The binder covers a strongly basic surface of a bacterial HicA-family addiction module toxin. The site runs from β-strands that present three arginines, a histidine and a threonine, across neighbouring loops, to a helix bearing a leucine, a lysine and another arginine.

Target sequence: MVRLSPISGRKLVNVLAKFGYKVVRQRGSHMRLSAPDRKSVTVPDYKAIDQSLIHKIIRDAEISIEEFIDNK

Starting design, a 94-residue minibinder: EPELSPEVIEKALELLLEVIRELYGNEDFAKAFEKLFREKVREADYITEQGLKTIAVMTVADLFEKGIYGESEEEADRIADRMTEKIKELVASQ

Here is the predicted structure of the unmutated complex.
């Protein structure tokens, strides 16, 4: 697993926005994001997201680790 | 956060299925939740408390959007909150 710098949920949302994702609902401590022709994803609204979870979310979004790093 | 053991993850799933059954009494929702929850756990490199809570909430959202149960957004919010609280309590008891 490629190591990533810690990022907040809101930072991850900003990165995902570059791929068309928008927050469509806040469910307590979690944000639901939707984008055209992409699988919806859930992002925790935390100050630091665990590495495994970042990797799972970008994998679900079909975003490569390289694309993610380039858009941080 | 420390990686959770398979035993803790299984205990969490049992508690999450209880939340579904208490709130809805719907075995089809419980079965769909278990199947999808296990799939998402297998897809993760490792599972922390944060990861497990997010997977639970993600599973509820996925099933709601697929129409697996005809609950309102407010009910989906309520289920998600109950599940994250159950996971927090379980992990704290370890």
């Amino acid at each position: 697993m490629v190591r990533l710098s810690p990022i907040s949920g809101r930072k991850l949302v900003n990165v995902l926005a570059k791929f068309g994702y928008k927050v469509v609902r806040q469910r307590g401590s979690h944000m639901r994001l939707s984008a055209p022709d992409r699988k919806s994803v859930t992002v925790p609204d935390y100050k630091a997201i665990d590495q495994s979870l970042i990797h799972k979310i970008i994998r679900d979004a079909e975003i490569s680790i390289e694309e993610f790093i380039d858009n941080k | 956060e420390p990686e959770l053991s398979p035993e803790v993850i299984e205990k969490a799933l049992e508690l999450l299925l209880e939340v579904i059954r208490e709130l809805y009494g719907n075995e089809d929702f419980a079965k769909a939740f278990e199947k999808l929850f296990r799939e998402k756990v297998r897809e993760a490199d490792y599972i922390t408390e944060q990861g497990l809570k997010t997977i639970a909430v993600m599973t509820v959202a996925d099933l709601f959007e697929k129409g697996i149960y005809g609950e309102s957004e407010e009910e989906a919010d309520r289920i998600a909150d109950r599940m994250t609280e159950k996971i927090k309590e379980l992990v704290a008891s370890q």

In the starting design, the binder's third helix lies across target His30, Thr42 and Leu53. The loop before it meets target Met1 and Ser52, while acidic residues on the third and fourth helices face target Arg25, Arg27 and Arg32. Structures and binding changes are computed, not measured, and reflect how a structure prediction model rates each variant's interface. Each trial mutates the template, the best design so far, and is compared with it.

## Trial 1: A44W and E73D

Together, A44W and E73D are predicted to impair binding. In the binder's loop, Trp44 rests against target Leu53 and Lys56, where alanine made little contact, but binder Lys40 loses touch with Lys56. On the fourth helix, Asp73 keeps the salt bridges to target Arg25 and Arg27 but drops a backbone hydrogen bond to Arg27. Either mutation could be responsible, and neither is kept.

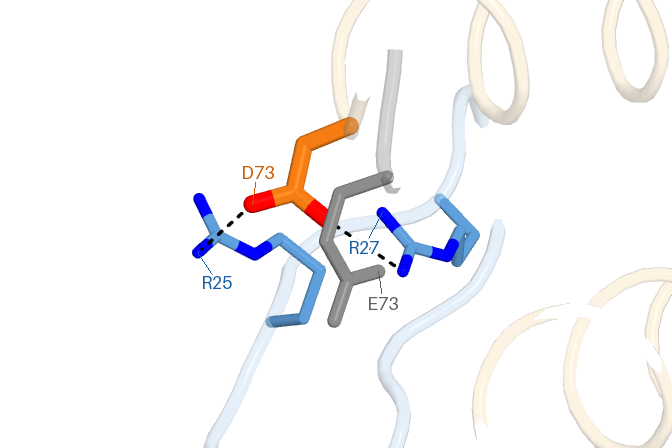
E73D beside target Arg25 and Arg27, with the old side chain in gray, the new one in orange and target residues in blue. In every panel, a dashed line is a polar contact in that particular model; a bond that most other predictions lack is treated as absent in the text.

## Trial 2: Y46T

Y46T reduces predicted binding and is discarded. Threonine in this binder loop still hydrogen-bonds to target Ser52 but loses the tyrosine's packing against Met1 and Ser52, probably because it is too short. The salt bridge from binder Glu43 to target Lys56 also disappears.

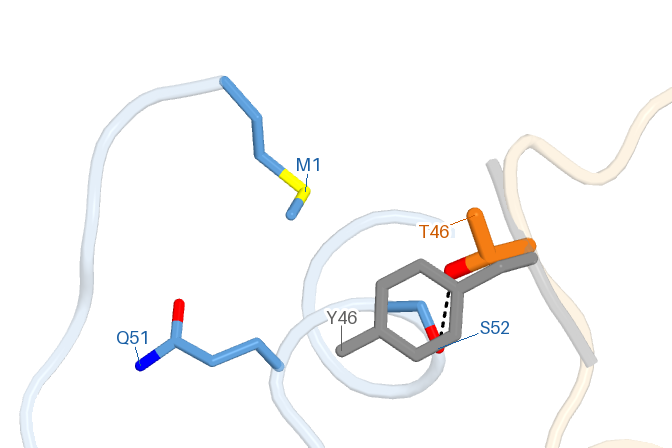
Y46T near target Met1, Gln51 and Ser52.

## Trial 3: D45W and V57L

With D45W and V57L, predicted binding is essentially unchanged, and the template stays. Binder loop residue 45 exchanges its salt bridge to target Arg59 for contact with His55 and a backbone hydrogen bond to Ser52, changes that may offset each other. On the third helix, Leu57 meets target His30 as valine did.

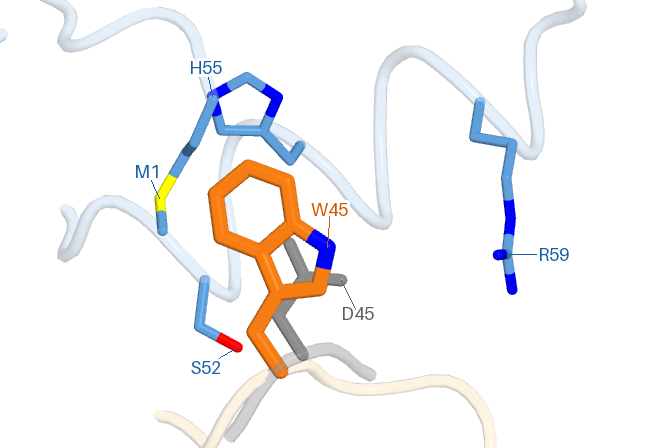
D45W with target Met1, Ser52, His55 and Arg59.

## Trial 4: Y46V and Q50E

The variant carrying Y46V and Q50E is far less likely to bind, by the model. Gln50, on the binder's third helix, hydrogen-bonds to the backbone of target Ala48 and Asp50, whereas glutamate contacts only the target's Tyr46. Glutamate lacks the amide donor and may be repelled by Asp50. Binder Val46 also loses packing against target Met1 and Ser52, so the cost cannot be divided. Both are dropped.

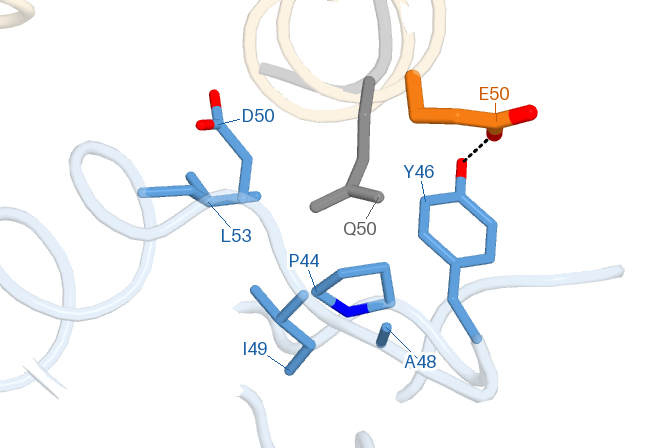
Q50E among target Tyr46, Ala48, Ile49, Asp50 and Leu53.

## Trial 5: Y46H

Y46H is predicted to impair binding and is not retained. The binder's histidine stays against target Ser52 but loses Met1 and the hydrogen bond to the Ser52 backbone. As with threonine, binder Glu43 gives up its salt bridge to target Lys56. The smaller ring may lack the necessary reach.

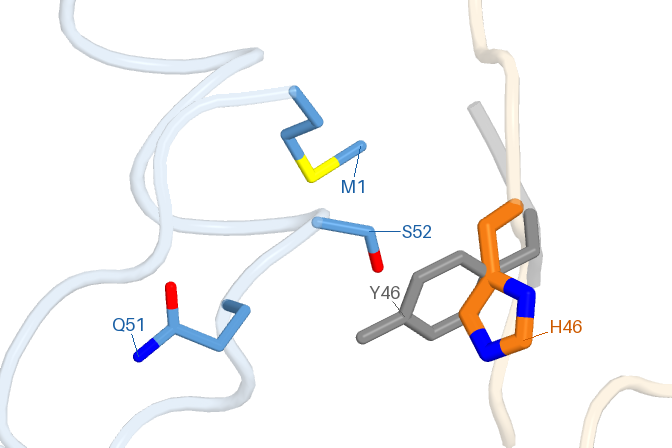
Y46H beside target Met1, Gln51 and Ser52.

## Trial 6: E73Y

Predicted binding is reduced by E73Y, so the template stands. Tyrosine on the binder's fourth helix still lies against target Arg25, but the salt bridges to Arg25 and Arg27 and the backbone hydrogen bond to Arg27 are gone. A neutral ring appears to be a poor substitute for a carboxylate beside these arginines.

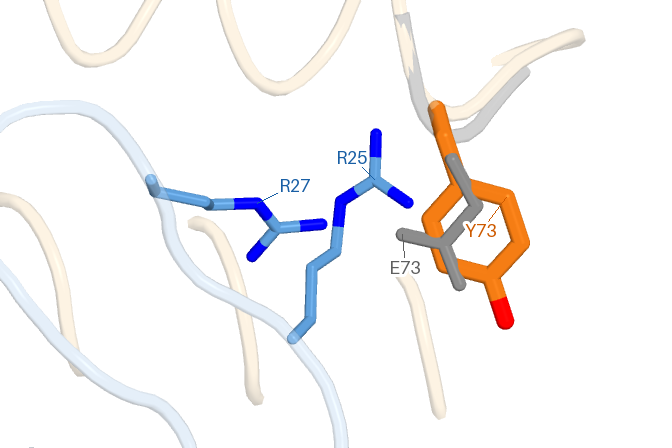
E73Y facing target Arg25 and Arg27.

## Trial 7: A44I

A44I is predicted to improve binding. Alanine in the binder's loop only grazes target Ser52 and Lys56, whereas isoleucine nestles against both and reaches Leu53. Binder Glu43 also gains packing against Lys56. A medium-sized side chain plausibly fills space that alanine leaves open along the target helix. This variant becomes the template.

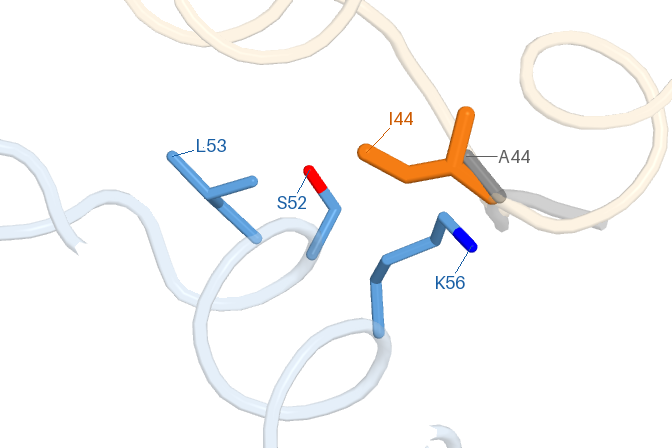
A44I with target Ser52, Leu53 and Lys56.

## Trial 8: G51S and T54W

Combining G51S and T54W sharply reduces predicted binding, and neither is kept. On the binder's third helix, Ser51 makes as little contact as glycine. Trp54 loses the threonine's hydrogen bond and packing with target His30, lying instead against Thr42, Leu53, Lys56 and Ile57, while binder Ile44 parts from Leu53. Despite its new contacts, the indole may crowd the interface, although it is not tested alone.

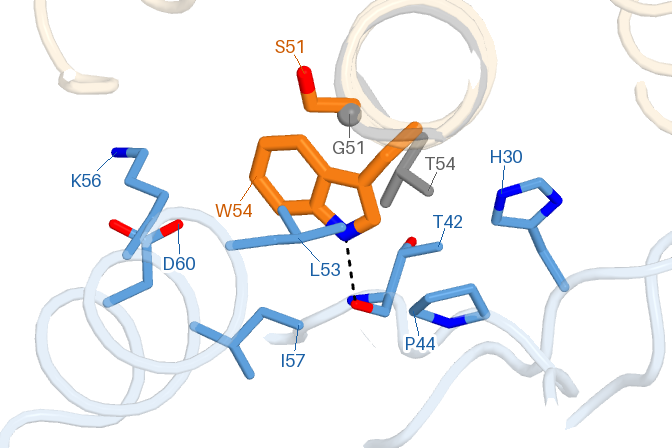
T54W and G51S near target His30, Thr42, Leu53, Lys56 and Ile57.

## Trial 9: E43D and M58H

E43D with M58H leaves predicted binding about level, and the template is retained. Asp43, on the binder's second helix, preserves the salt bridge to target Lys56 but not the packing. On the third helix, His58 keeps methionine's contact with target Thr42, adds Val41, and hydrogen-bonds to Arg32 and Thr42. These additions bring no net gain.

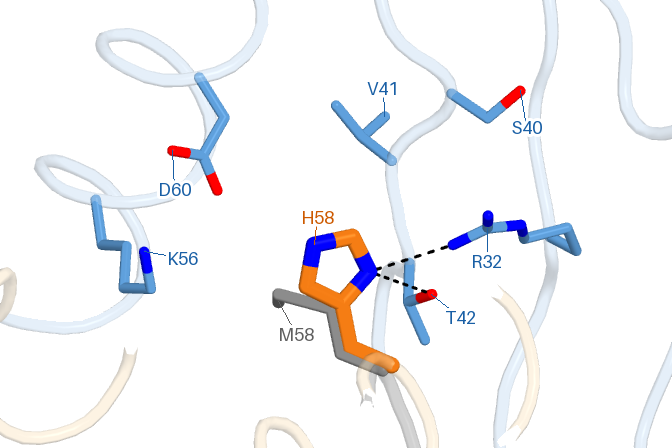
M58H among target Arg32, Val41, Thr42 and Lys56.

## Trial 10: M58K and A76Y

By the model, M58K and A76Y make the design far less likely to bind, and both are dropped. The binder cannot be placed reliably, so its new contacts are unknown. In the template, Met58 touches target Thr42, and Ala76 on the fourth helix just reaches target Arg27. Lysine may be repelled by this basic surface, or tyrosine may not fit.

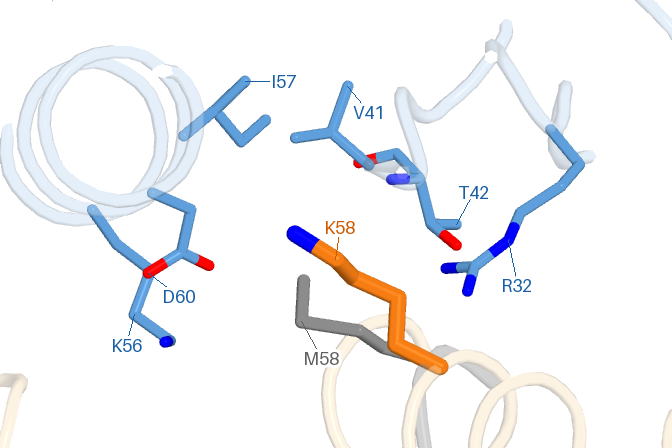
M58K laid onto the template's pose, near target Arg32, Thr42, Lys56 and Asp60.

## Trial 11: M58E and A61D

Predicted binding is improved by M58E and A61D, both on the binder's third helix. Glu58 retains contact with target Thr42 and forms a salt bridge to Lys56, which binder Glu43 relinquishes. Where alanine touched only target Arg32, Asp61 also forms salt bridges to Arg25 and Arg27. Better charge matching probably outweighs placing Glu58 near target Asp60. Both mutations join A44I in the template.

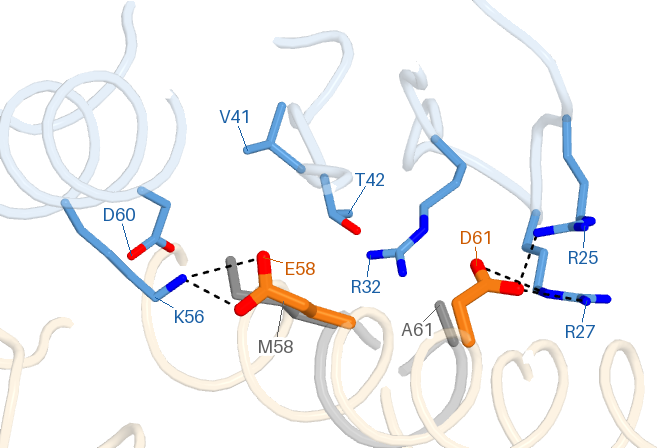
M58E and A61D with target Arg25, Arg27, Arg32, Thr42 and Lys56.

## Trial 12: Y46F and T54S

Y46F and T54S have no clear effect on predicted binding and are not adopted. Binder Phe46 reproduces the tyrosine's contacts with target Met1 and Ser52, suggesting that the phenolic hydroxyl is dispensable. Binder Ser54 loses packing against target His30 and Thr42 but keeps the hydrogen bond to His30, which may matter more.

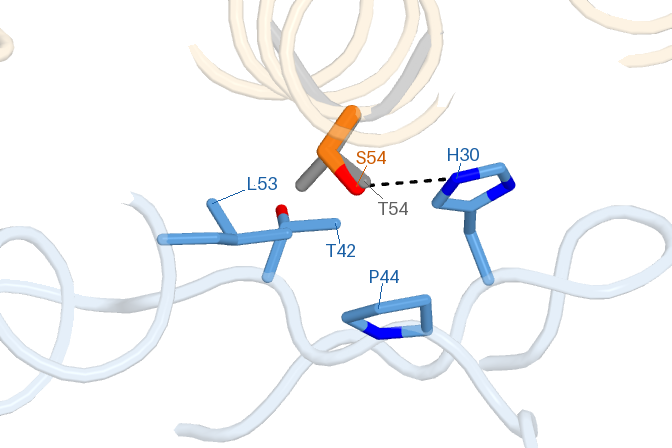
T54S beside target His30, Thr42, Pro44 and Leu53.

## Trial 13: T54E

T54E is predicted to impair binding, so threonine stays. Binder Glu54 gains a salt bridge to target Lys56 but abandons His30, and binder Gln50 loses packing against target Ile49 and Leu53. Complementary charge apparently cannot replace the fit of a small hydroxyl side chain here.

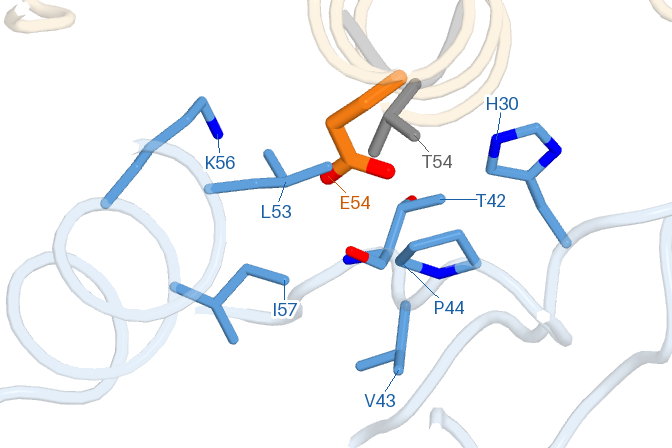
T54E among target His30, Thr42, Leu53 and Lys56.

## Trial 14: F64L and E65Y

After F64L and E65Y, predicted binding is much the same, and the template stands. On the binder's third helix, Leu64 loses the phenylalanine's contact with target Arg25, while Tyr65 replaces salt bridges to Arg25 and Arg32 with packing against Arg32. A new salt bridge from binder Asp77 to Arg25 may compensate.

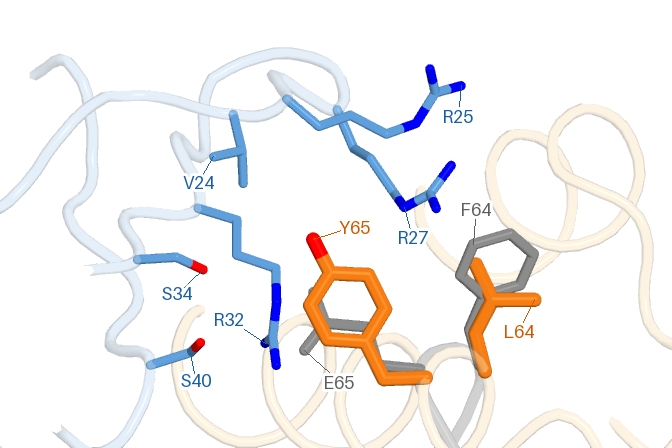
E65Y and F64L near target Arg25, Arg27 and Arg32.

## Trial 15: D61N and D77E

The pair D61N and D77E is predicted to impair binding severely and is discarded. Binder Asn61 hydrogen-bonds to target Arg27 but lacks the aspartate's salt bridges to Arg25 and Arg27. On the fourth helix, Glu77 touches Arg27 without the salt bridge that Asp77 made. The result suggests that these ion pairs matter, without showing which loss costs more.

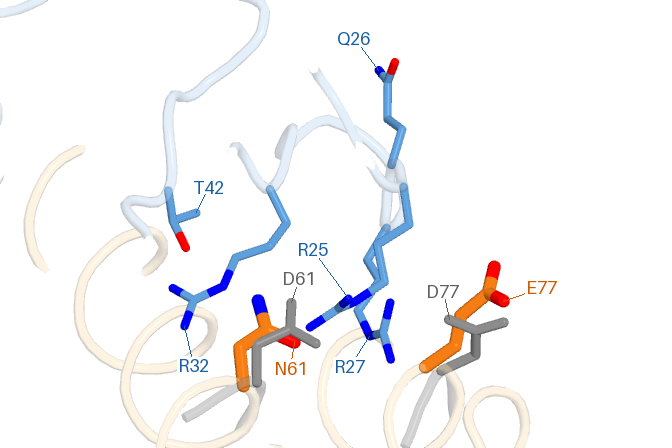
D61N and D77E facing target Arg25, Arg27 and Arg32.

## Trial 16: E58S

Predicted binding holds steady with E58S, which is not carried forward. Binder Ser58 hydrogen-bonds to target Arg32, giving up contact with Thr42 and the salt bridge to Lys56. The loss may be balanced because binder Glu43 again pairs with Lys56 and position 58 no longer puts a negative charge near target Asp60.

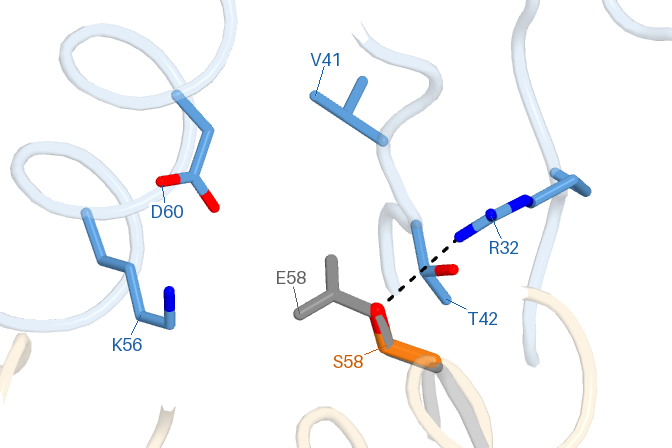
E58S with target Arg32, Thr42, Lys56 and Asp60.

## Trial 17: I44D and Y46R

With I44D and Y46R, the design is about as likely to bind, by the model, and the template remains. In the binder's loop, Asp44 loses target Ser52 and Leu53 but forms a salt bridge to Arg59. Binder Arg46 loses target Met1, keeps Ser52 and pairs with Asp50. Ion pairs seem to stand in for the lost packing.

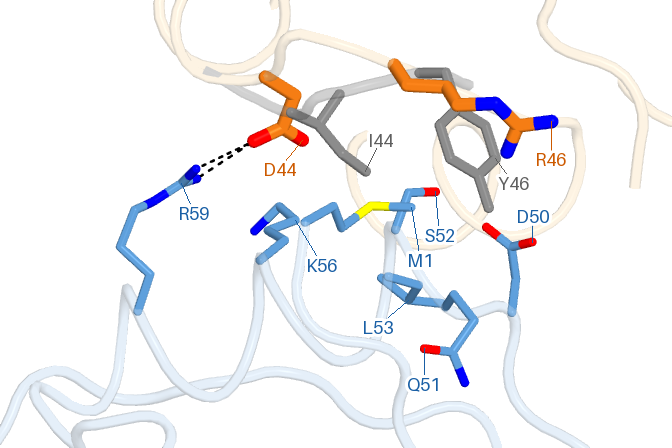
I44D and Y46R near target Met1, Asp50, Ser52, Lys56 and Arg59.

## Trial 18: T54K

T54K greatly reduces predicted binding and is rejected. The model finds no dependable arrangement of the complex, so no new contacts can explain the result. Lysine is probably too long for the space binder Thr54 occupies against target His30, Thr42 and Leu53, and it brings positive charge to a basic surface.

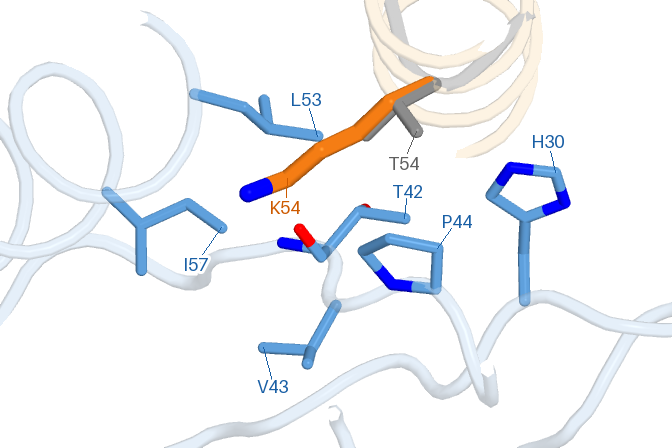
T54K laid onto the template's pose, beside target His30, Thr42 and Leu53.

## Trial 19: E58D

E58D makes little difference to predicted binding, so glutamate is kept. Binder Asp58 maintains the salt bridge to target Lys56, adds one to Arg32 and hydrogen-bonds to Thr42. Binder Val57 and Asp61 lose packing against target Arg27 and Arg25, respectively, which may cancel the gain.

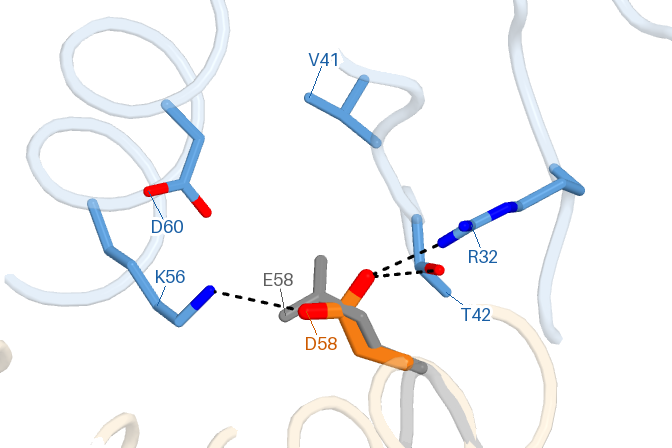
E58D among target Arg32, Thr42, Lys56 and Asp60.

## The final design and what the predictions favor

The best design is the template from trial 11, carrying A44I, M58E and A61D. By the model, it is far more likely to bind than the starting design, and its interface is predicted with confidence.

Final sequence: EPELSPEVIEKALELLLEVIRELYGNEDFAKAFEKLFREKVREIDYITEQGLKTIAVETVDDLFEKGIYGESEEEADRIADRMTEKIKELVASQ

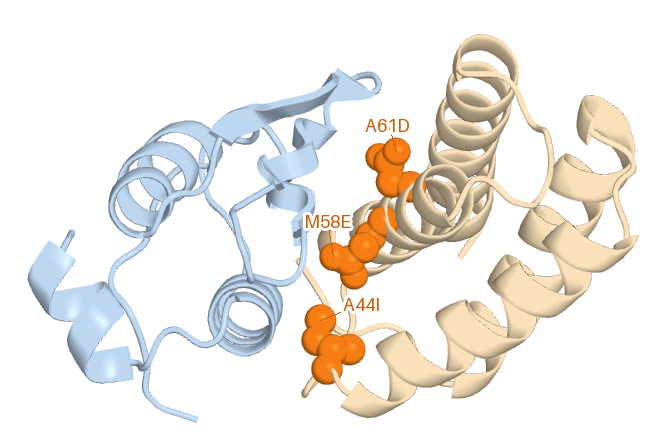
The final complex, with the target in pale blue, the binder in pale orange and side chains that differ from the start as orange spheres.

The predictions favor an acidic binder face opposite target Arg25, Arg27 and Arg32, supplied by Asp61, Asp62, Glu65, Glu73 and Asp77. Replacing Glu73 with tyrosine is costly, as is changing Asp61 and Asp77 together, whereas Glu65 appears more replaceable. Binder position 58 accepts glutamate, aspartate or serine about equally, so its charge seems optional.

At the centre, the model prefers a small hydroxyl side chain at binder position 54, hydrogen-bonded to target His30, and probably glutamine at position 50 to engage the target's loop backbone. In the binder's loop, it favors isoleucine over alanine at position 44, and tyrosine or phenylalanine at position 46, although Asp44 with Arg46 offers a comparable charged alternative.

The predictions argue against long or bulky residues at binder position 54, shorter ones such as threonine or histidine at position 46 and, more tentatively, added lysines on the third helix. Extra contacts alone do not ensure better predicted binding, particularly when they displace an existing hydrogen bond.